Engineer: The target is hydantoin utilization protein B from Desulfovibrionales.

Target sequence: MCLAIPAEVVELHPNDMARCRVGKSDTYVDVSTMLLETAAEIGDYLIVHAGFALRKLDFQEAQETLRLLRQMANINEDSPGAF

Starting minibinder sequence: SRKERAKRELREDLRIIERRAPNDPELVDGFRAAIERKLRAIDNGEMSDEEAEEAARKVGNLVDMALQ

The predicted pose of the binder on its target:
Amino acid sequence: MCLAIPAEVVELHPNDMARCRVGKSDTYVDVSTMLLETAAEIGDYLIVHAGFALRKLDFQEAQETLRLLRQMANINEDSPGAF
Amino acid sequence: SRKERAKRELREDLRIIERRAPNDPELVDGFRAAIERKLRAIDNGEMSDEEAEEAARKVGNLVDMALQ
């Protein structure tokens, strides 16, 4: 089982597009939100693939994933990549 | 009817993505879930004719984009 890195919605744009921050990085992606069951909102965490948001993570799921990724980064202190 | 035509277009879009992107199951599953939700919404009377036609048009455009 692989942990997906959550993409946080930081801007909503016309035509069902959203700009998302990948993990805690300075990397941003623009994705289509048209496949989501419910409208995307600022602060939502999304699973993104091939330029599409495929589903939302609920709040607890997103926070637990971020916690686990943060713990993994601390265990690998010689791995300077951002999460 | 207009809703039945829209449903046929949605089903065809699903067949297209399944055929043309067989090695990307996450993408295919995402489209399948979205299309099935729209088909159910049409069947449940939750869409007007115009809404069903717009949904079919938008999904078709997304399939084209995904396959580029």

Analyst: All structures and outcomes here are computed predictions about the binding interface, not measurements.

Engineer: The first variant combines A21->K, in a binder loop, with K38->R, in helix 2. Neither original residue keeps steady contact with the target. Does the pair tend to improve or spoil predicted binding?

Analyst: It improves predicted binding greatly, and both substitutions enter the working design. Binder R38 hydrogen-bonds to the backbone of target M34, and binder L27 gains contact with target A50. Arginine's long reach and multiple donors make it the likelier contributor, since K21 has no steady partner, but neither substitution is tested alone.

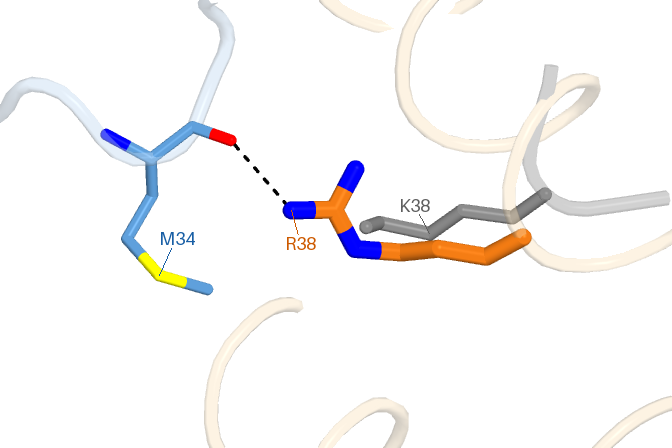
Binder K38->R is shown beside target M34, with the old side chain gray, the new one orange and the target blue. Here and below, any dashes link polar atoms that lie close in one sampled model; the text goes by what most predictions agree on, which may be fewer bonds.

Engineer: Binder K58, in helix 3, forms a salt bridge with target D16 and rests against target M34. Is the K58->R variant predicted to be the better binder?

Analyst: No, it is predicted worse, so lysine stays. Arginine keeps both interactions, leaving the decline unexplained by the contacts.

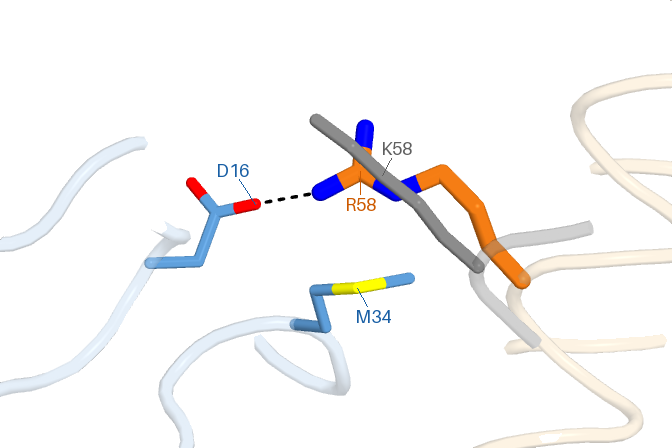
Binder K58->R is shown with target D16 and M34.

Engineer: In helix 2, binder G30 grazes target L35 and L54, while R38 bonds to the target's M34 backbone. Does binding survive G30->K with R38->K intact?

Analyst: No, modelled binding weakens sharply. K30 lies against both leucines and hydrogen-bonds to the L54 backbone, but K38 touches M34 without the hydrogen bond, and binder L27 loses target A50. Giving up arginine may outweigh the new contacts, or lysine may fit poorly at position 30.

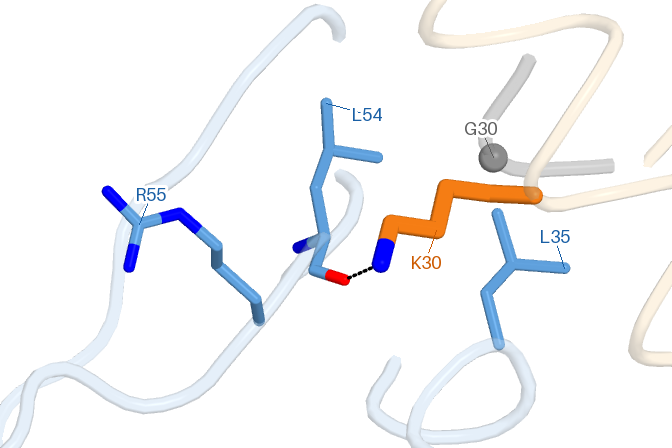
Binder G30->K is shown with target L35, L54 and R55.

Engineer: Binder L62, in helix 3, sits against target M34 and F52. Could you tell me whether L62->A tends to improve or spoil binding?

Analyst: It improves predicted binding and joins the working design. Alanine still touches both residues, and target M34 now meets binder V59 instead of K58. The smaller side chain may let the helix settle more comfortably against this hydrophobic patch.

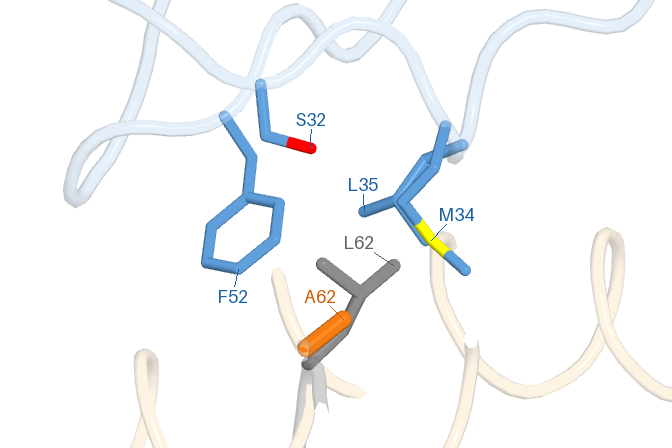
Binder L62->A is shown with target S32, M34, L35 and F52.

Engineer: Binder R37, in helix 2, hydrogen-bonds to the backbone of target L35 and L36 and touches target E37. Binder M65, in helix 3, contacts target F52. Is R37->F with M65->W predicted to bind better?

Analyst: No, it is predicted far worse. F37 still touches E37, but its side chain cannot donate hydrogen bonds. W65 spreads across target M17, S32, G51 and F52. Binder E26 and L27 gain target H49, and R38 bonds to the target's L36 backbone, while V59 loses target M34. The lost R37 bonds may outweigh these gains, though tryptophan's bulk could also hurt.

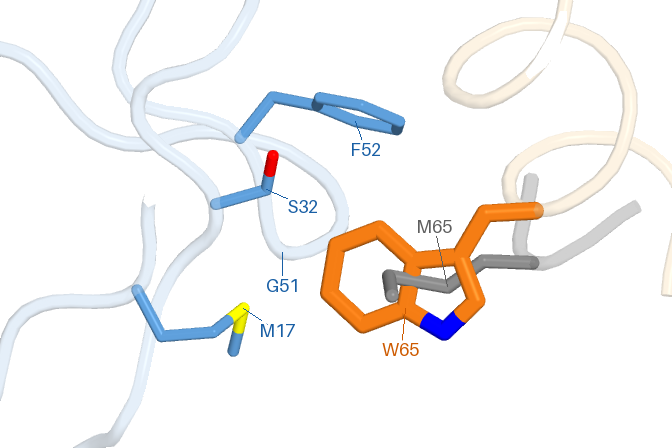
Binder M65->W is shown with target M17, S32, G51 and F52.

Engineer: Binder G30 just brushes target L35, and binder M65 leans on target F52. Does binding survive G30->I with M65->Y?

Analyst: No, it is predicted to weaken greatly. The variant cannot be placed reliably on the target, so its contacts are unknown. Both substitutions add bulk, which makes crowding plausible, but neither can be singled out.

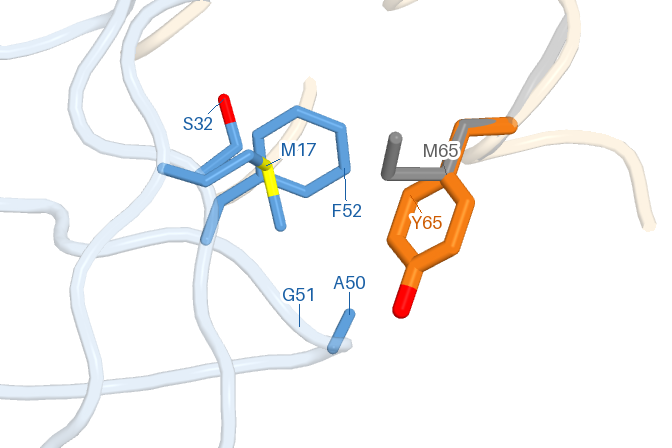
Binder M65->Y, laid onto the earlier design's pose, is shown with target M17, S32, A50, G51 and F52.

Engineer: Binder loop residue D24 lies against target H49 and hydrogen-bonds to it. Does D24->S tend to help or harm binding?

Analyst: It harms predicted binding. Serine hardly reaches H49, the hydrogen bond disappears, and binder L27 loses target A50. Aspartate's longer side chain probably places an acceptor where the histidine can use it.

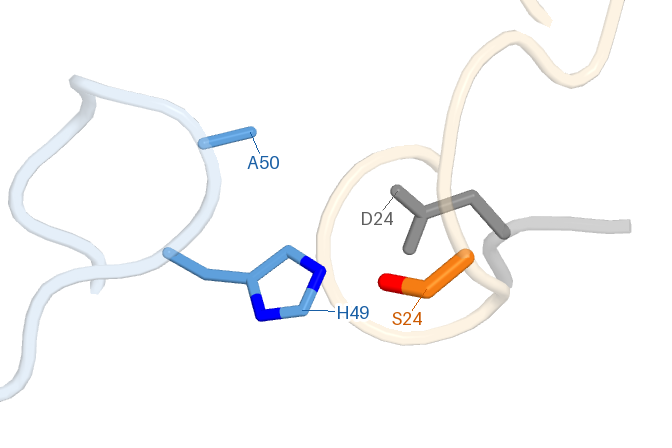
Binder D24->S is shown with target H49 and A50.

Engineer: D24->L replaces that same partner of target H49, and A34->M replaces a helix 2 alanine that touches target L35. Is this double variant predicted to be the better binder?

Analyst: No, it is predicted much worse. L24 touches H49 without a hydrogen bond, and the binder's new methionine contacts target M34 and L35. The binder also loses L27's contact with target A50, R38's bond to target M34 and K58's salt bridge with target D16. Such scattered losses suggest a shift in how it sits, which either substitution could cause.

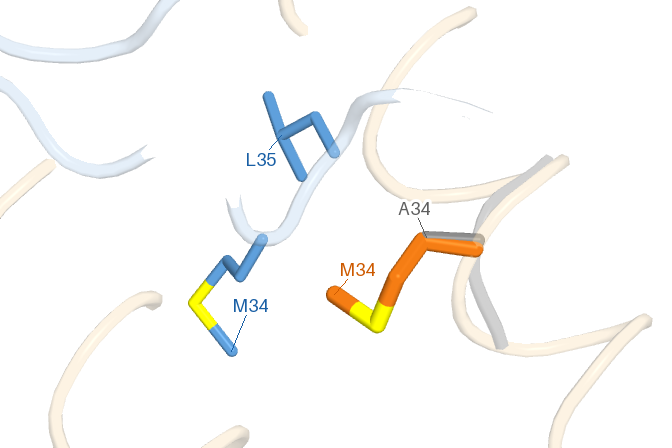
Binder A34->M is shown with target M34 and L35.

Engineer: With A62 in the working design, binder K58 contacts only target D16, through the salt bridge. Does binding survive K58->R intact in this setting?

Analyst: Yes, predicted binding is about the same, and the working design keeps lysine. Arginine preserves the positive charge and the bridge. Its earlier cost came alongside binder L62, so its effect may depend on neighboring side chains.

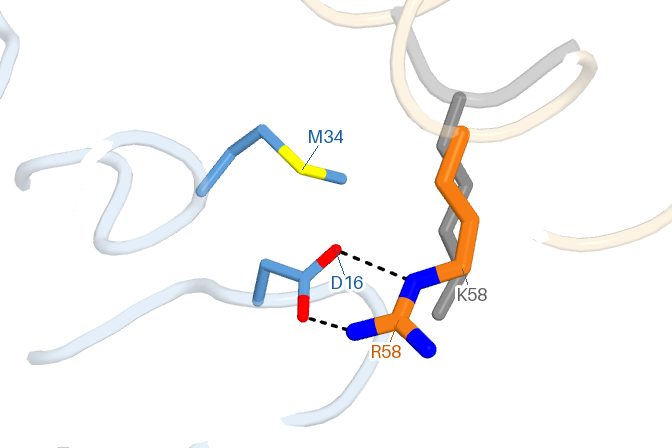
Binder K58->R is shown beside target D16 and M34.

Engineer: Does K58->M, replacing that same partner of target D16, tend to improve or spoil binding?

Analyst: It tends to spoil it in the predictions. Methionine only skims D16. It is long and flexible like lysine but uncharged, so the missing salt bridge is the likely cost.

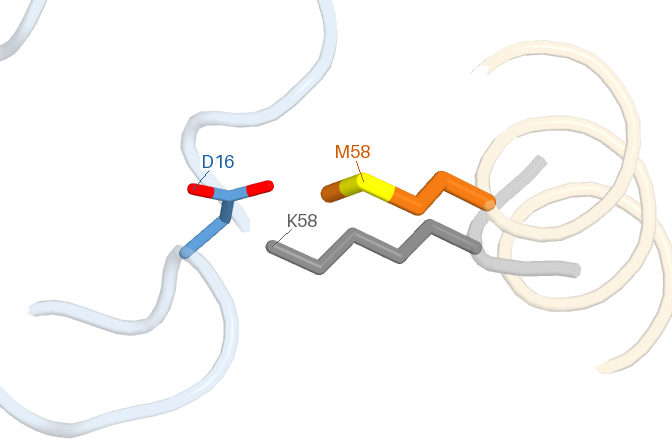
Binder K58->M is shown with target D16.

Engineer: Binder D24 bonds to target H49, and binder K58 pairs with target D16. Is D24->K with K58->E predicted to bind better?

Analyst: No, it is predicted far worse. K24 makes only glancing contact with target H49 and A50, while E58 puts a negative charge near the negative D16. Losing both polar interactions and adding repulsion probably all matter, though their shares are unknown.

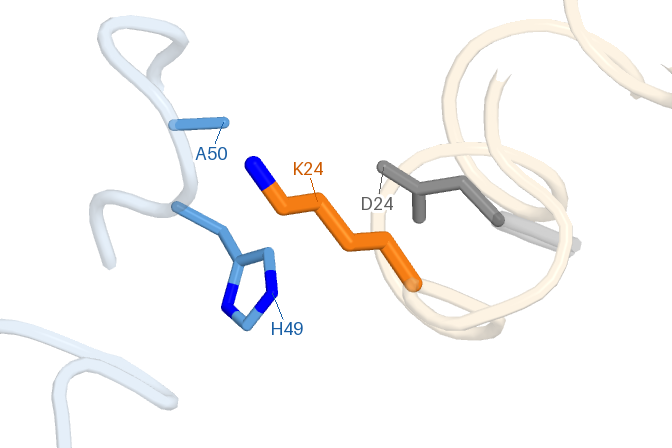
Binder D24->K is shown with target H49 and A50.

Engineer: Binder loop residue P22 has no lasting target contact, and G30 lightly touches target L35. Does binding come through P22->A with G30->A intact?

Analyst: Yes, computed binding is comparable, and the working design is unchanged. A22 also lacks a steady partner, and A30 only grazes target L35 and L54. There seems to be room for a methyl group at position 30, with no evident benefit.

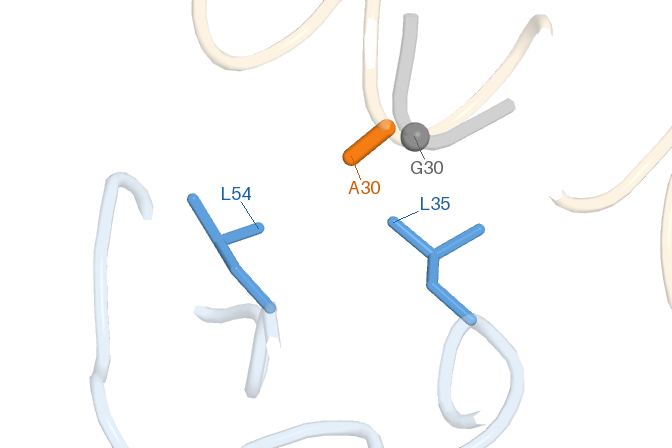
Binder G30->A is shown with target L35 and L54.

Engineer: Binder R37 bonds to the target backbone at L35 and L36 and lies along target E37. Would R37->Y alone tend to improve or spoil binding?

Analyst: It is expected to spoil it. Tyrosine keeps the E37 contact but neither bond. Binder E26 and L27 pick up target H49, and R38 bonds to the target's L35 backbone, while L27 loses target F52 and V59 loses target M34. Arginine's flexible, donor-rich side chain probably suits this loop's backbone oxygens better than a rigid ring does.

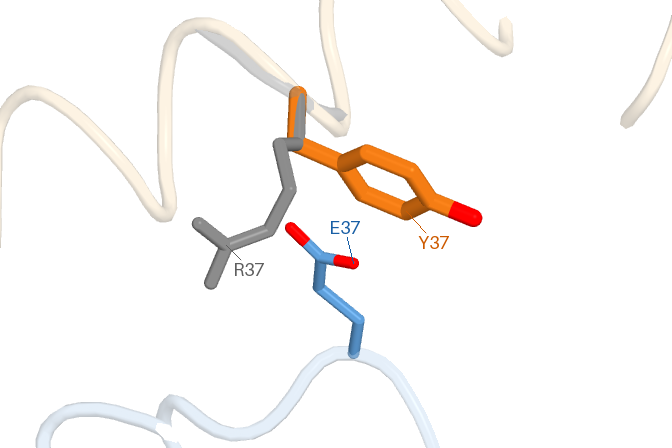
Binder R37->Y is shown with target E37, with the old binder laid onto the new pose.

Engineer: Returning to binder D24, the hydrogen-bond partner of target H49, is the D24->F variant predicted to be the better binder?

Analyst: No, it is predicted much worse. Phenylalanine rests against H49 without the bond, and binder L27 loses target A50. Taken with serine, this suggests the position needs a well-placed acceptor, which hydrophobic contact cannot replace.

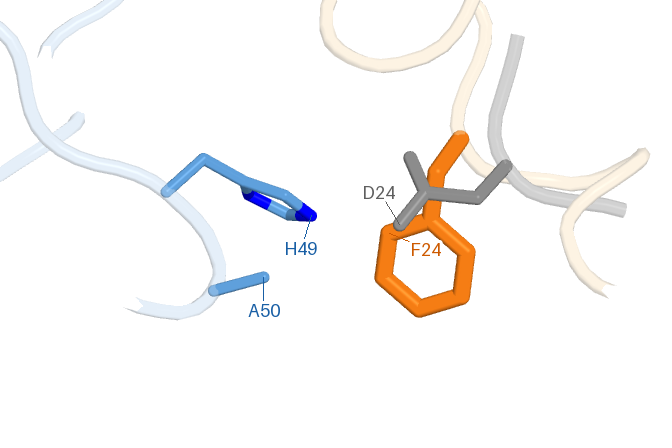
Binder D24->F is shown with target H49 and A50.

Engineer: In helix 2, binder E26 touches target L54, while R37 holds the target's L35 and L36 backbone and meets E37. Does binding survive E26->L with R37->L?

Analyst: No, predicted binding falls steeply. L26 contacts target H49 and L54, and L37 keeps only target E37. Binder L27 trades target F52 for H49, and V59 loses target M34. The missing backbone bonds fit the other declines at position 37, although E26->L may contribute.

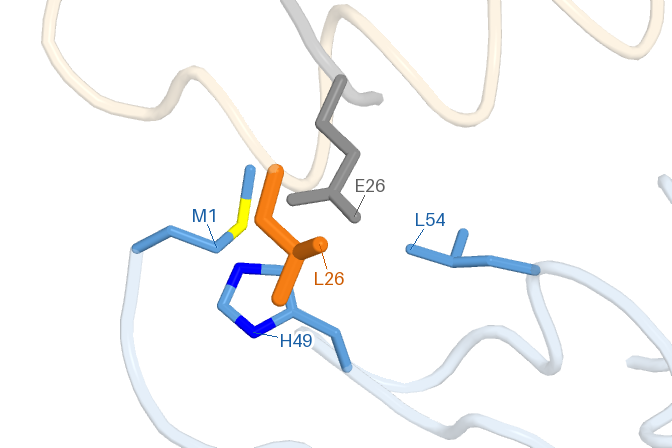
Binder E26->L is shown with target M1, H49 and L54.

Engineer: Binder D24 bonds to target H49, and binder A62 nestles against target M34 and F52. Does D24->F with A62->I tend to improve or spoil binding?

Analyst: It spoils predicted binding severely, and the modelled complex is too uncertain to assign contacts. D24->F is already very costly alone, so this says little about isoleucine at position 62.

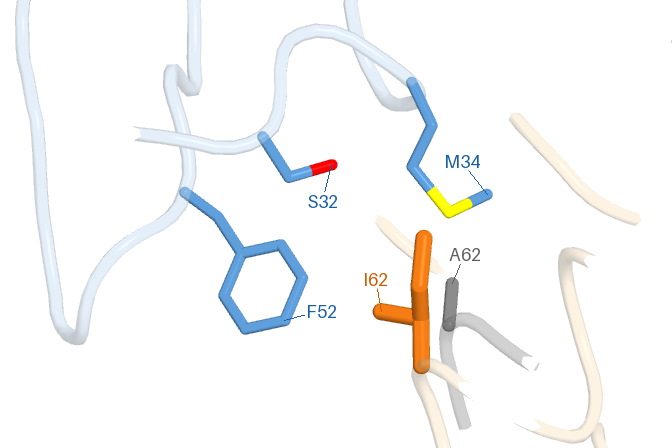
Binder A62->I is shown with target S32, M34 and F52.

Engineer: Which design comes out best overall?

Analyst: The working design carrying A21->K, K38->R and L62->A. It is predicted to bind far better than the starting design, with a confidently modelled interface.

Final sequence: SRKERAKRELREDLRIIERRKPNDPELVDGFRAAIERRLRAIDNGEMSDEEAEEAARKVGNAVDMALQ

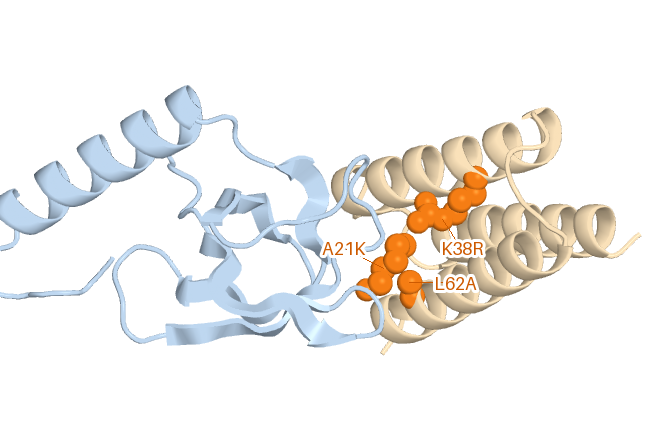
The final complex is shown with the target pale blue, the binder pale orange and the side chains that differ from the start as orange spheres.

Engineer: What does this target want from a binder?

Analyst: The predictions favor a hydrophobic center supported by specific polar contacts. Binder L27, F31, A34, V59, A62, M65 and A66 cover the patch formed by target M34, L35, A50 and F52, and binder E26 touches target L54. At position 62, alanine is preferred to leucine.

Around that center, they favor aspartate at binder position 24 for target H49, arginine at 37 for the target's L35 and L36 backbone, and probably arginine at 38 for its M34 backbone. Position 58 does best with a positive charge facing target D16, with lysine at least as good as arginine.

They disfavor trading the polar side chains at 24, 37 or 58 for hydrophobic ones, shortening D24 to serine, or reversing the charges at 24 and 58 together. Large side chains at 30, 34 and 65 also call for caution, though that evidence comes only from paired substitutions. Extra contacts do not by themselves improve predicted binding here, so the hydrogen bonds and the salt bridge are worth preserving first.